# Designing a minibinder against phosphomevalonate kinase

The target is phosphomevalonate kinase from Echinostomatoidea: MLTLKTVCIVITGKRKCGKDHTVNVICSELNAKSISHVVVHLSYPIKRSYAQLHGLDLKELLSSGSYKETYRKEMVQWSEEEKKKDPHIFVREALQHFLEPIHYATDVVLVADARRPCDISFFVHLWGRHKCILTRVIASEATRKARGWIFTNGIDDAETECALDAFSEWDCIVENDSNAESYHQSILKLLQNIENHRLL

The starting binder: MMTEEEKVLQDMRELFEAFVEKQRGILRELEETDDPGKRRSLIGDMKFILKMFLKIYRYLRERLEEVRREAARQ

Predicted structure:
């Protein structure tokens, strides 16, 4: 990125791994330390554009209810076709939407929901590798099932869920299983990594 | 010890250097590919980087003027 102090945290993980919870925990800890940040959601421009195209209710698509689930498979398919034309269209739209001029002096940009290698490579290219903390949130299948995960054809076997399975260059792995102490230690390591990058 | 003005000026210099580096990098990639989809993506990235540069530049210009007004009061 063109800001000189910004650390970019890229969050990845499968459905029901606890990505959203982990983002919230990170933001709470950053607030407690008076570290400025902005959260960027790559899914937002996808939902906004799909809602406009099909005359759908964007507020309902952004919610976690049955309305979103009705359109999820078609929306994923549509977004993947758009990414074939321009792999960076939605990441650019997300940054344009969430980053205000004041945020260019922010300490942390937190990308909540990267799913593809091209998402990661875009942020690495824009910020430089040393300013990026590539993060994978994992949970066992048993834990995900306990959280209501049900394997769904067309979603859990799609590239939006599987494209990062072979990726291994994670700076941080956050284990979000039933062991609260292990999770807490994973968060502390991530926060220490943020502080180390800010000092560099 | 740097003054606030010197810090803002340094940020502006680094912004220009980063902008030029990114744009030159994309231009080199465009010379290396004939794939129309890749070329569209690279052009999109160039436009985006220009838009972001202009927004950050305006922010730093306003910050510089603010710092200069504050210094003039002292």
């Amino acid at each position: 990125m063109l800001t000189l102090k910004t650390v970019c945290i890229v969050i990845t993980g499968k459905r029901k791994c606890g990505k959203d919870h982990t983002v919230n925990v990170i933001c709470s800890e950053l607030n407690a330390k008076s570290i400025s940040h902005v959260v960027v959601h790559l899914s937002y421009p996808i939902k906004r554009s799909y809602a406009q195209l099909h005359g759908l209710d964007l507020k309902e698509l952004l919610s976690s209810g049955s309305y979103k689930e009705t359109y999820r498979k078609e929306m994923v398919q549509w977004s993947e076709e758009e990414k074939k034309k321009d792999p960076h269209i939605f990441v650019r739209e997300a940054l344009q939407h969430f980053l205000e001029p004041i945020h260019y002096a922010t300490d942390v940009v937190l990308v909540a929901d990267a799913r593809r290698p091209c998402d990661i490579s875009f942020f690495v290219h824009l910020w430089g590798r040393h300013k990026c903390i590539l993060t994978r949130v994992i949970a066992s299948e048993a834990t995900r099932k306990a959280r209501g995960w049900i394997f769904t054809n067309g979603i859990d076997d799609a590239e939006t869920e599987c494209a990062l399975d072979a990726f291994s260059e994670w700076d941080c792995i956050v284990e979000n299983d039933s062991n609260a102490e292990s999770y807490h230690q994973s968060i502390l390591k991530l926060l220490q990594n943020i502080e180390n990058h800010r000092l560099l | 010890m740097m003054t606030e003005e010197e810090k803002v000026l340094q940020d502006m210099r680094e912004l220009f250097e980063a902008f030029v580096e990114k744009q030159r990098g994309i231009l080199r990639e465009l010379e290396e590919t004939d794939d129309p989809g890749k070329r569209r993506s690279l052009i999109g990235d160039m436009k985006f980087i220009l838009k972001m540069f202009l927004k950050i530049y305006r922010y730093l210009r306003e910050r510089l003027e603010e710092v200069r007004r504050e210094a003039a009061r002292q």

All structures and binding effects here are computed from modelled interfaces, and none is measured.

## K to Q at position 22

Problem: Does this variant retain less affinity than the template, our best design so far?

Solution: Yes, it is predicted to retain less. K22, on the binder's first helix, hydrogen-bonds to the backbone of target H125. Glutamine bonds to the L126 backbone instead and touches M1, while binder L15 loses target L2. Despite new contacts elsewhere, lysine's reach or charge may suit this site better.

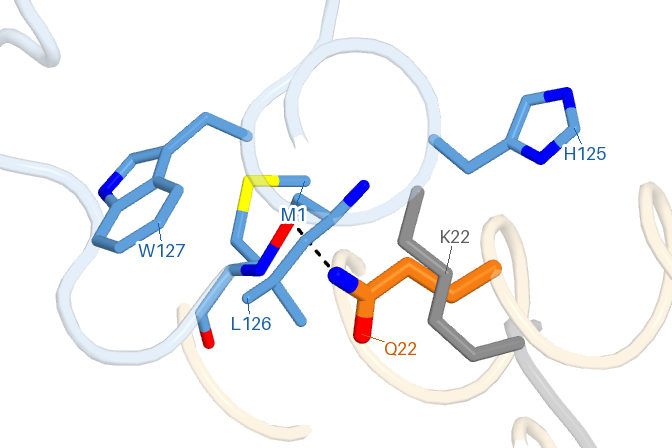
K to Q at position 22 near target M1, H125, L126 and W127, with the old side chain gray, the new orange and the target blue. In every panel, a dashed line is a polar contact in that particular model; only those that persist from model to model count as bonds in the text.

## I to V at position 49

Problem: Does this swap reduce binding?

Solution: No, predicted binding holds. On the second helix, I49 only grazes target L2 and L126, whereas valine rests against M1. Either greasy side chain seems adequate, and the template keeps isoleucine.

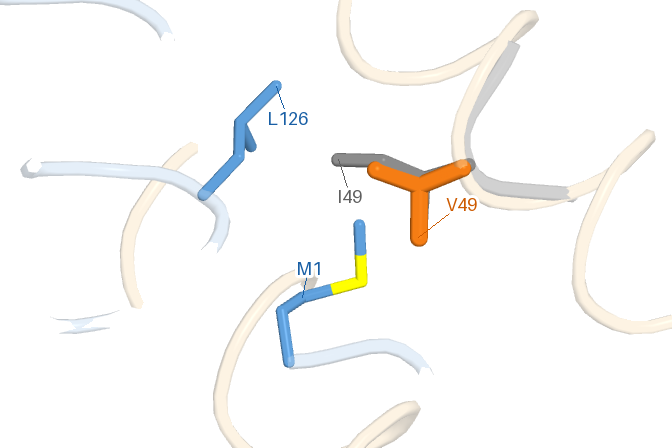
I to V at position 49, with target M1 and L126.

## S to I at position 41

Problem: Is this variant a stronger binder?

Solution: Yes, it is predicted to be stronger. S41, on the second helix, hydrogen-bonds to target D86. Isoleucine gives that up but nestles against P87 and H88, and its backbone bonds to R92. Binder D11 and Y59 also pick up target Y104. The added packing probably outweighs the lost bond, and this variant becomes the template.

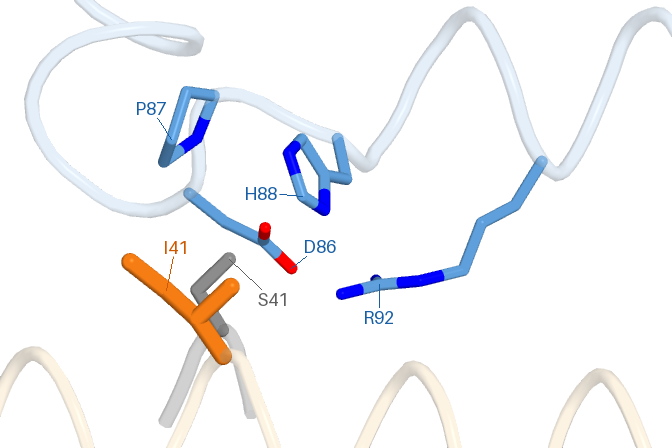
S to I at position 41, with target D86, P87, H88 and R92.

## E to V at position 14, K to L at 22, D to E at 45

Problem: Does this variant retain less affinity than the template?

Solution: Yes, far less in the model. V14 sits closer against target L4, but L22 cannot make lysine's hydrogen bond to H125. E45 keeps the bond to target H88 and touches F122, yet loses the salt bridge with R92. Binder I41 also lets go of H88 and R92. The lost polar links are plausible causes, though no swap is isolated.

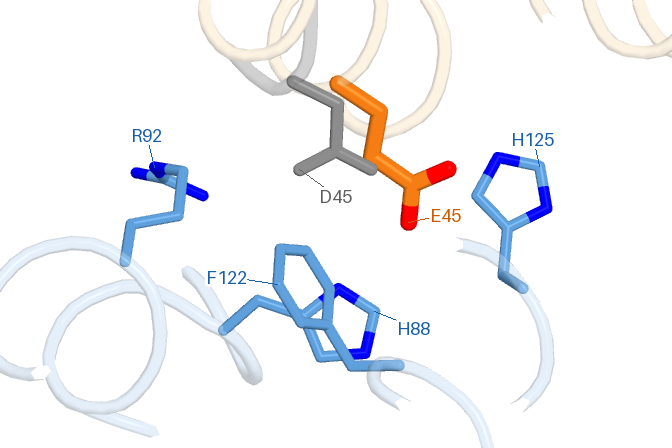
D to E at position 45, with target H88, R92, F122 and H125.

## F to E at position 48, I to V at 49, K to N at 51

Problem: Do these swaps reduce binding?

Solution: Yes, predicted binding falls sharply, and the model cannot place the binder reliably. In the template, F48 lies against target R92, L95, Q96 and F122, with I49 on L2 and K51 on Q96. Valine at 49 is tolerated alone in the starting design, so suspicion falls on the other swaps, especially the charge replacing F48's ring.

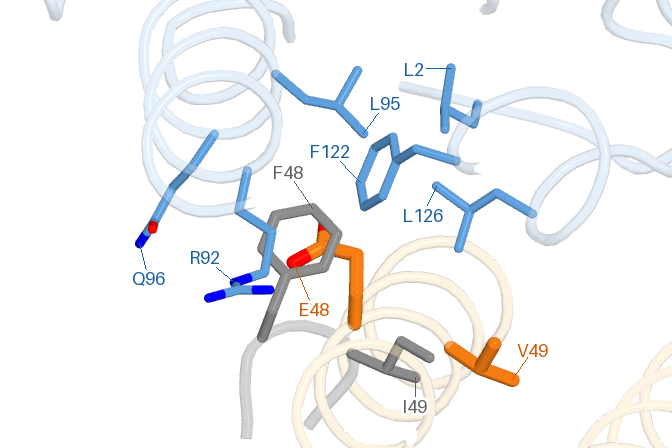
F to E at position 48 and I to V at 49, with target L2, R92, L95, Q96, F122 and L126.

## A to R at position 18, D to E at 34, I to T at 41

Problem: Is this variant a stronger binder?

Solution: Yes, the model favors it. On the first helix, A18 touches target M1, while the longer arginine hydrogen-bonds to the L2 backbone and lies along L4. Threonine, branched like isoleucine but carrying a hydroxyl, keeps the contacts with target P87, H88 and R92 and restores the bond to D86. Loop position 34 has no lasting contact either way. Positions 18 and 41 are the likelier contributors, and all three swaps enter the template together.

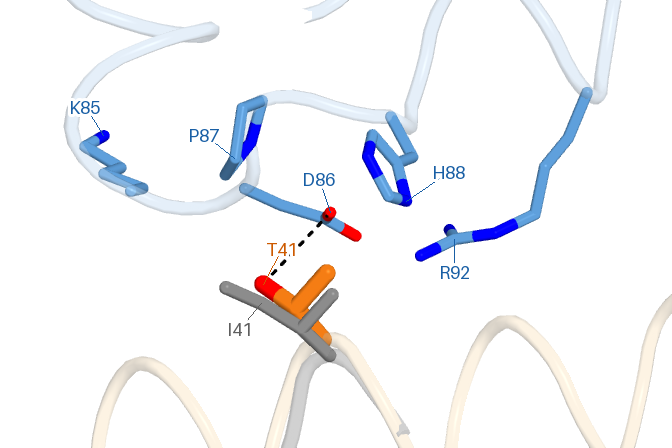
I to T at position 41, with target K85, D86, P87, H88 and R92.

## K to I at position 22

Problem: Does this variant retain less affinity than the new template?

Solution: Yes, its expected affinity is lower. K22 now hydrogen-bonds to the backbones of target H125 and L126 and leans on L126. Isoleucine merely touches H125, and binder T41 loses its backbone bond to R92. As with glutamine, a shorter, uncharged side chain seems a poor substitute.

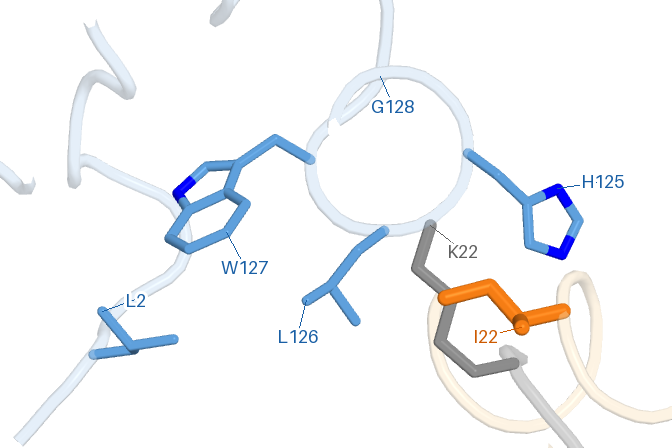
K to I at position 22, with target L2, H125, L126, W127 and G128.

## R to L at position 18, F to E at 48, Y to Q at 59

Problem: Do these swaps reduce binding?

Solution: Yes, the predicted loss is large, with no dependable bound arrangement. The variant removes R18's bond to target L2, F48's ring beside L95 and F122, and Y59's ring against P101, I102 and Y104. These sites span the interface, and any could contribute.

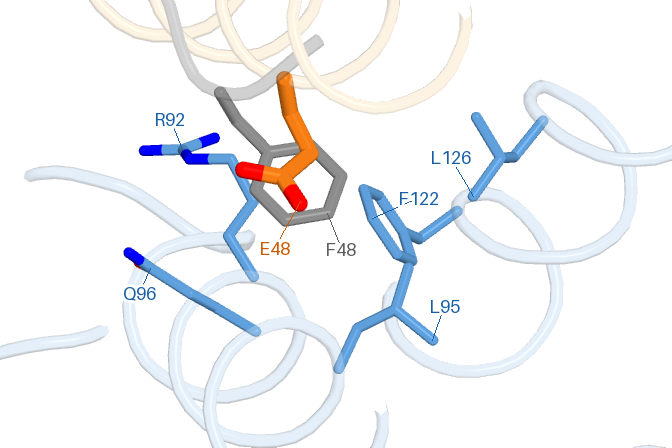
F to E at position 48, with target R92, L95, Q96, F122 and L126.

## I to V at position 26

Problem: Is this variant a stronger binder?

Solution: No, it is predicted to bind about as well. Both side chains only brush target H125 from the first helix, so trimming a methyl group probably matters little. The template stays.

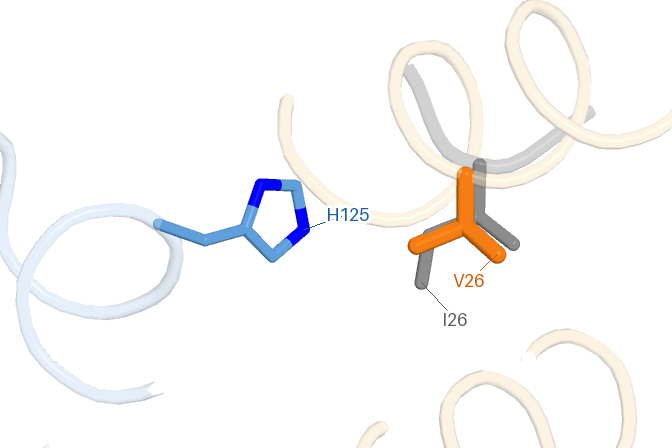
I to V at position 26, with target H125.

## L to P at position 60

Problem: Does this variant retain less affinity than the template?

Solution: Yes, the model gives it less. L60 rests on target Y104, but proline makes no stable contact and the binder shifts. Binder D11 and I56 also stop packing against Y104, and Y59 trades target P101 for M1. Proline lacks the backbone hydrogen a helix needs, so it may distort the second helix too.

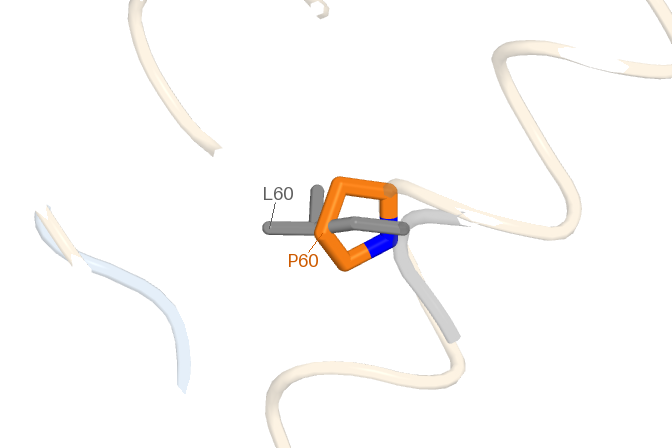
L to P at position 60, with the old binder laid onto the new pose.

## R to K at position 40, K to E at 55, I to A at 56

Problem: Do these swaps reduce binding?

Solution: Yes, computed binding drops. R40 only skims target K85, and K55 skims Q96 and P101; neither replacement holds a contact. I56 sits against target Y104, whereas alanine touches M1 instead. Binder Y59 loses P101, although D11 gains a salt bridge with target K5. Thinner packing around Y104 and P101 may explain the combined result.

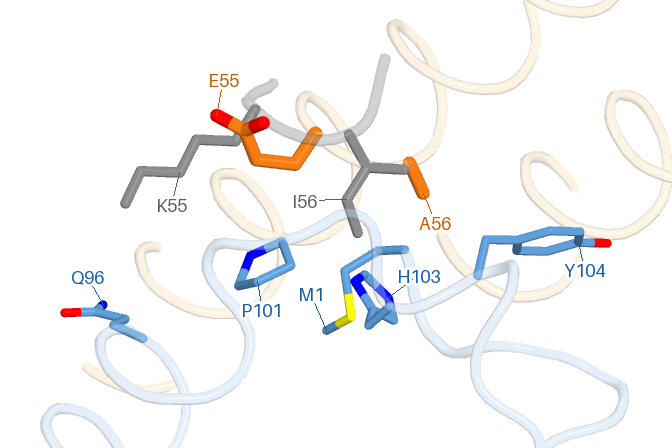
I to A at position 56 and K to E at 55, with target M1, Q96, P101, H103 and Y104.

## R to K at position 28

Problem: Is this variant a stronger binder?

Solution: No, predicted binding is about the same. This first-helix swap preserves the positive charge, and neither residue engages the target consistently. The template keeps arginine.

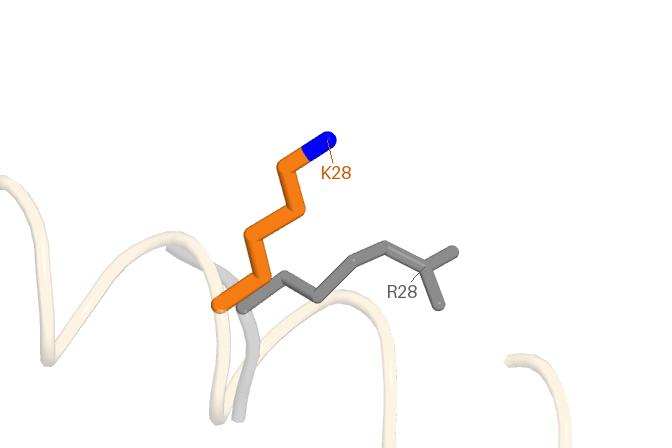
R to K at position 28, with no target residue close enough to draw.

## D to T at position 11, R to H at 18, F to V at 53

Problem: Does this variant retain less affinity than the template?

Solution: Yes, it is expected to retain far less. T11 loses aspartate's hydrogen bond and packing with target Y104. H18 still touches target L4 but drops the bond to the L2 backbone, and V53 loses F53's faint contact with L2. Binder Y59 also comes off P101 and I102. Together, the shorter side chains appear to loosen this end of the interface.

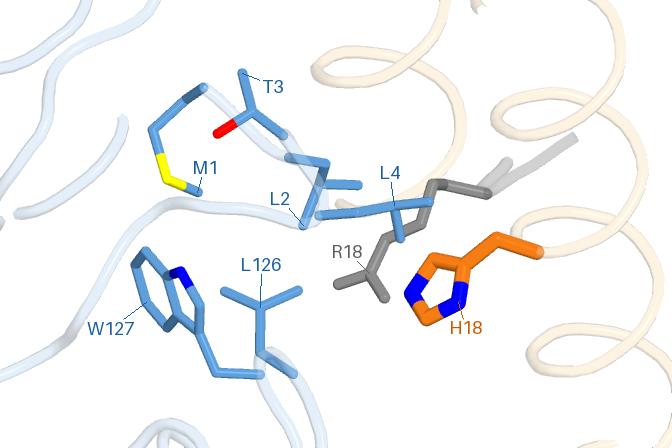
R to H at position 18, with target M1, L2, T3, L4, L126 and W127.

## G to F at position 44, D to G at 45, L to Q at 60

Problem: Do these swaps reduce binding?

Solution: Yes, predicted binding falls steeply, and no trustworthy complex emerges. G44 lies just beside target R92, where a bulky ring may not fit. Glycine at 45 removes the side chain linking to target H88 and R92, while glutamine replaces L60's greasy contact with Y104. Their separate effects remain unknown.

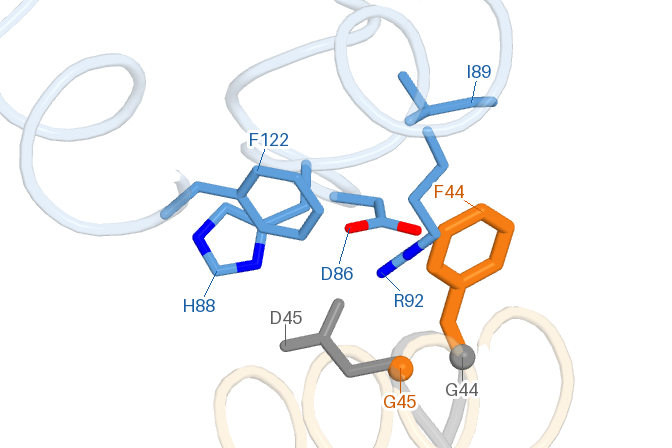
G to F at position 44 and D to G at 45, laid onto the earlier design's pose, with target D86, H88, I89, R92 and F122.

## E to N at position 14

Problem: Is this variant a stronger binder?

Solution: No, it binds about as well in the model. Neither residue holds on to the target from this first-helix position, and a new contact between binder F53 and target M1 brings no evident benefit. The template keeps E14.

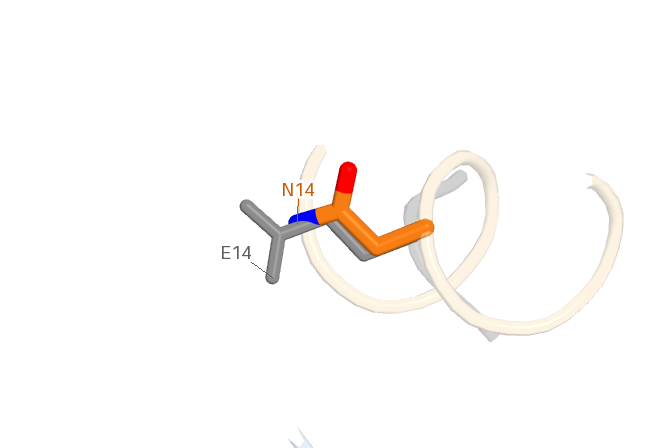
E to N at position 14, with no target residue close enough to draw.

## K to L at position 22, D to Q at 45, K to M at 55

Problem: Does this variant retain less affinity than the template?

Solution: Yes, far less is predicted, and the binder's placement becomes uncertain. Leucine cannot make K22's bonds to target H125 and L126, and neutral glutamine cannot form D45's salt bridge with R92. K55 has only glancing contact with target Q96 and P101, making the first two swaps the likelier causes.

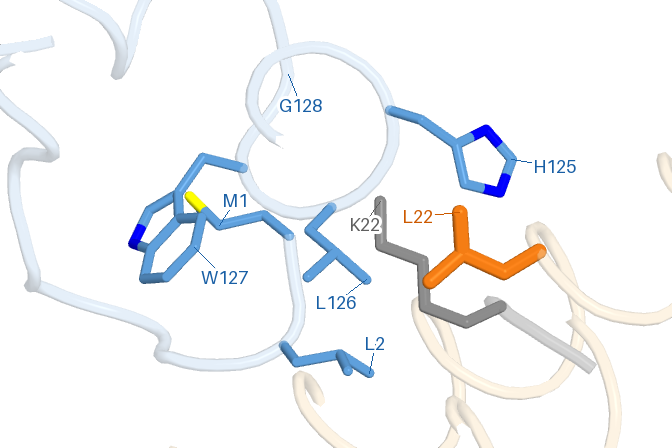
K to L at position 22, with target M1, L2, H125, L126, W127 and G128.

## F to D at position 48

Problem: Does this swap reduce binding?

Solution: Yes, predicted binding collapses, leaving no convincing pose. F48 fills the patch formed by target R92, L95, Q96 and F122. Aspartate is small, charged and costly to bury against nonpolar groups, even with R92 nearby. This lone swap supports the suspicion that glutamate at 48 also hurts the variants carrying it.

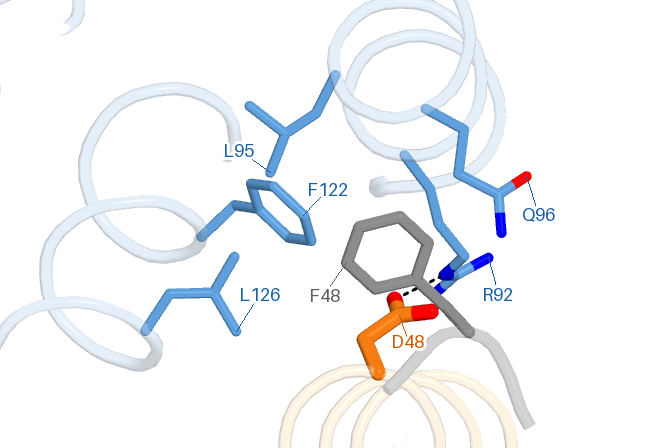
F to D at position 48, with target R92, L95, Q96, F122 and L126.

## The final design

The best design carries A to R at position 18, D to E at 34 and S to T at 41, reached by way of isoleucine. It is predicted to bind far better than the start, with a confidently modelled interface.

Its sequence: MMTEEEKVLQDMRELFERFVEKQRGILRELEETEDPGKRRTLIGDMKFILKMFLKIYRYLRERLEEVRREAARQ

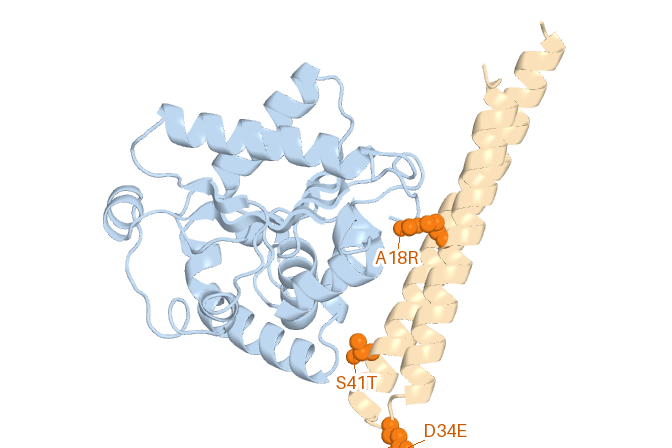
The final complex, with the target pale blue, the binder pale orange and side chains that differ from the start as orange spheres.

## What this target wants from a binder

The predictions favor phenylalanine at binder position 48, against target L95 and F122. Nearby, they favor aspartate at 45 for target H88 and R92, and a branched residue at 41 against P87 and H88, with threonine also reaching D86.

On the first helix, they favor long, basic side chains that bond to the target's backbone: lysine at 22 for H125 and L126, and probably arginine at 18 for L2. Around target Y104, the best model uses a hydrogen bond from binder D11 and packing from I56, Y59 and L60.

The predictions argue against an acid at 48, the uncharged replacements tried at 22, and proline at 60. Changing D45 also looks risky, though it is tested only alongside other swaps. Binder positions 14, 26, 28 and 49 accept modest swaps with little predicted effect.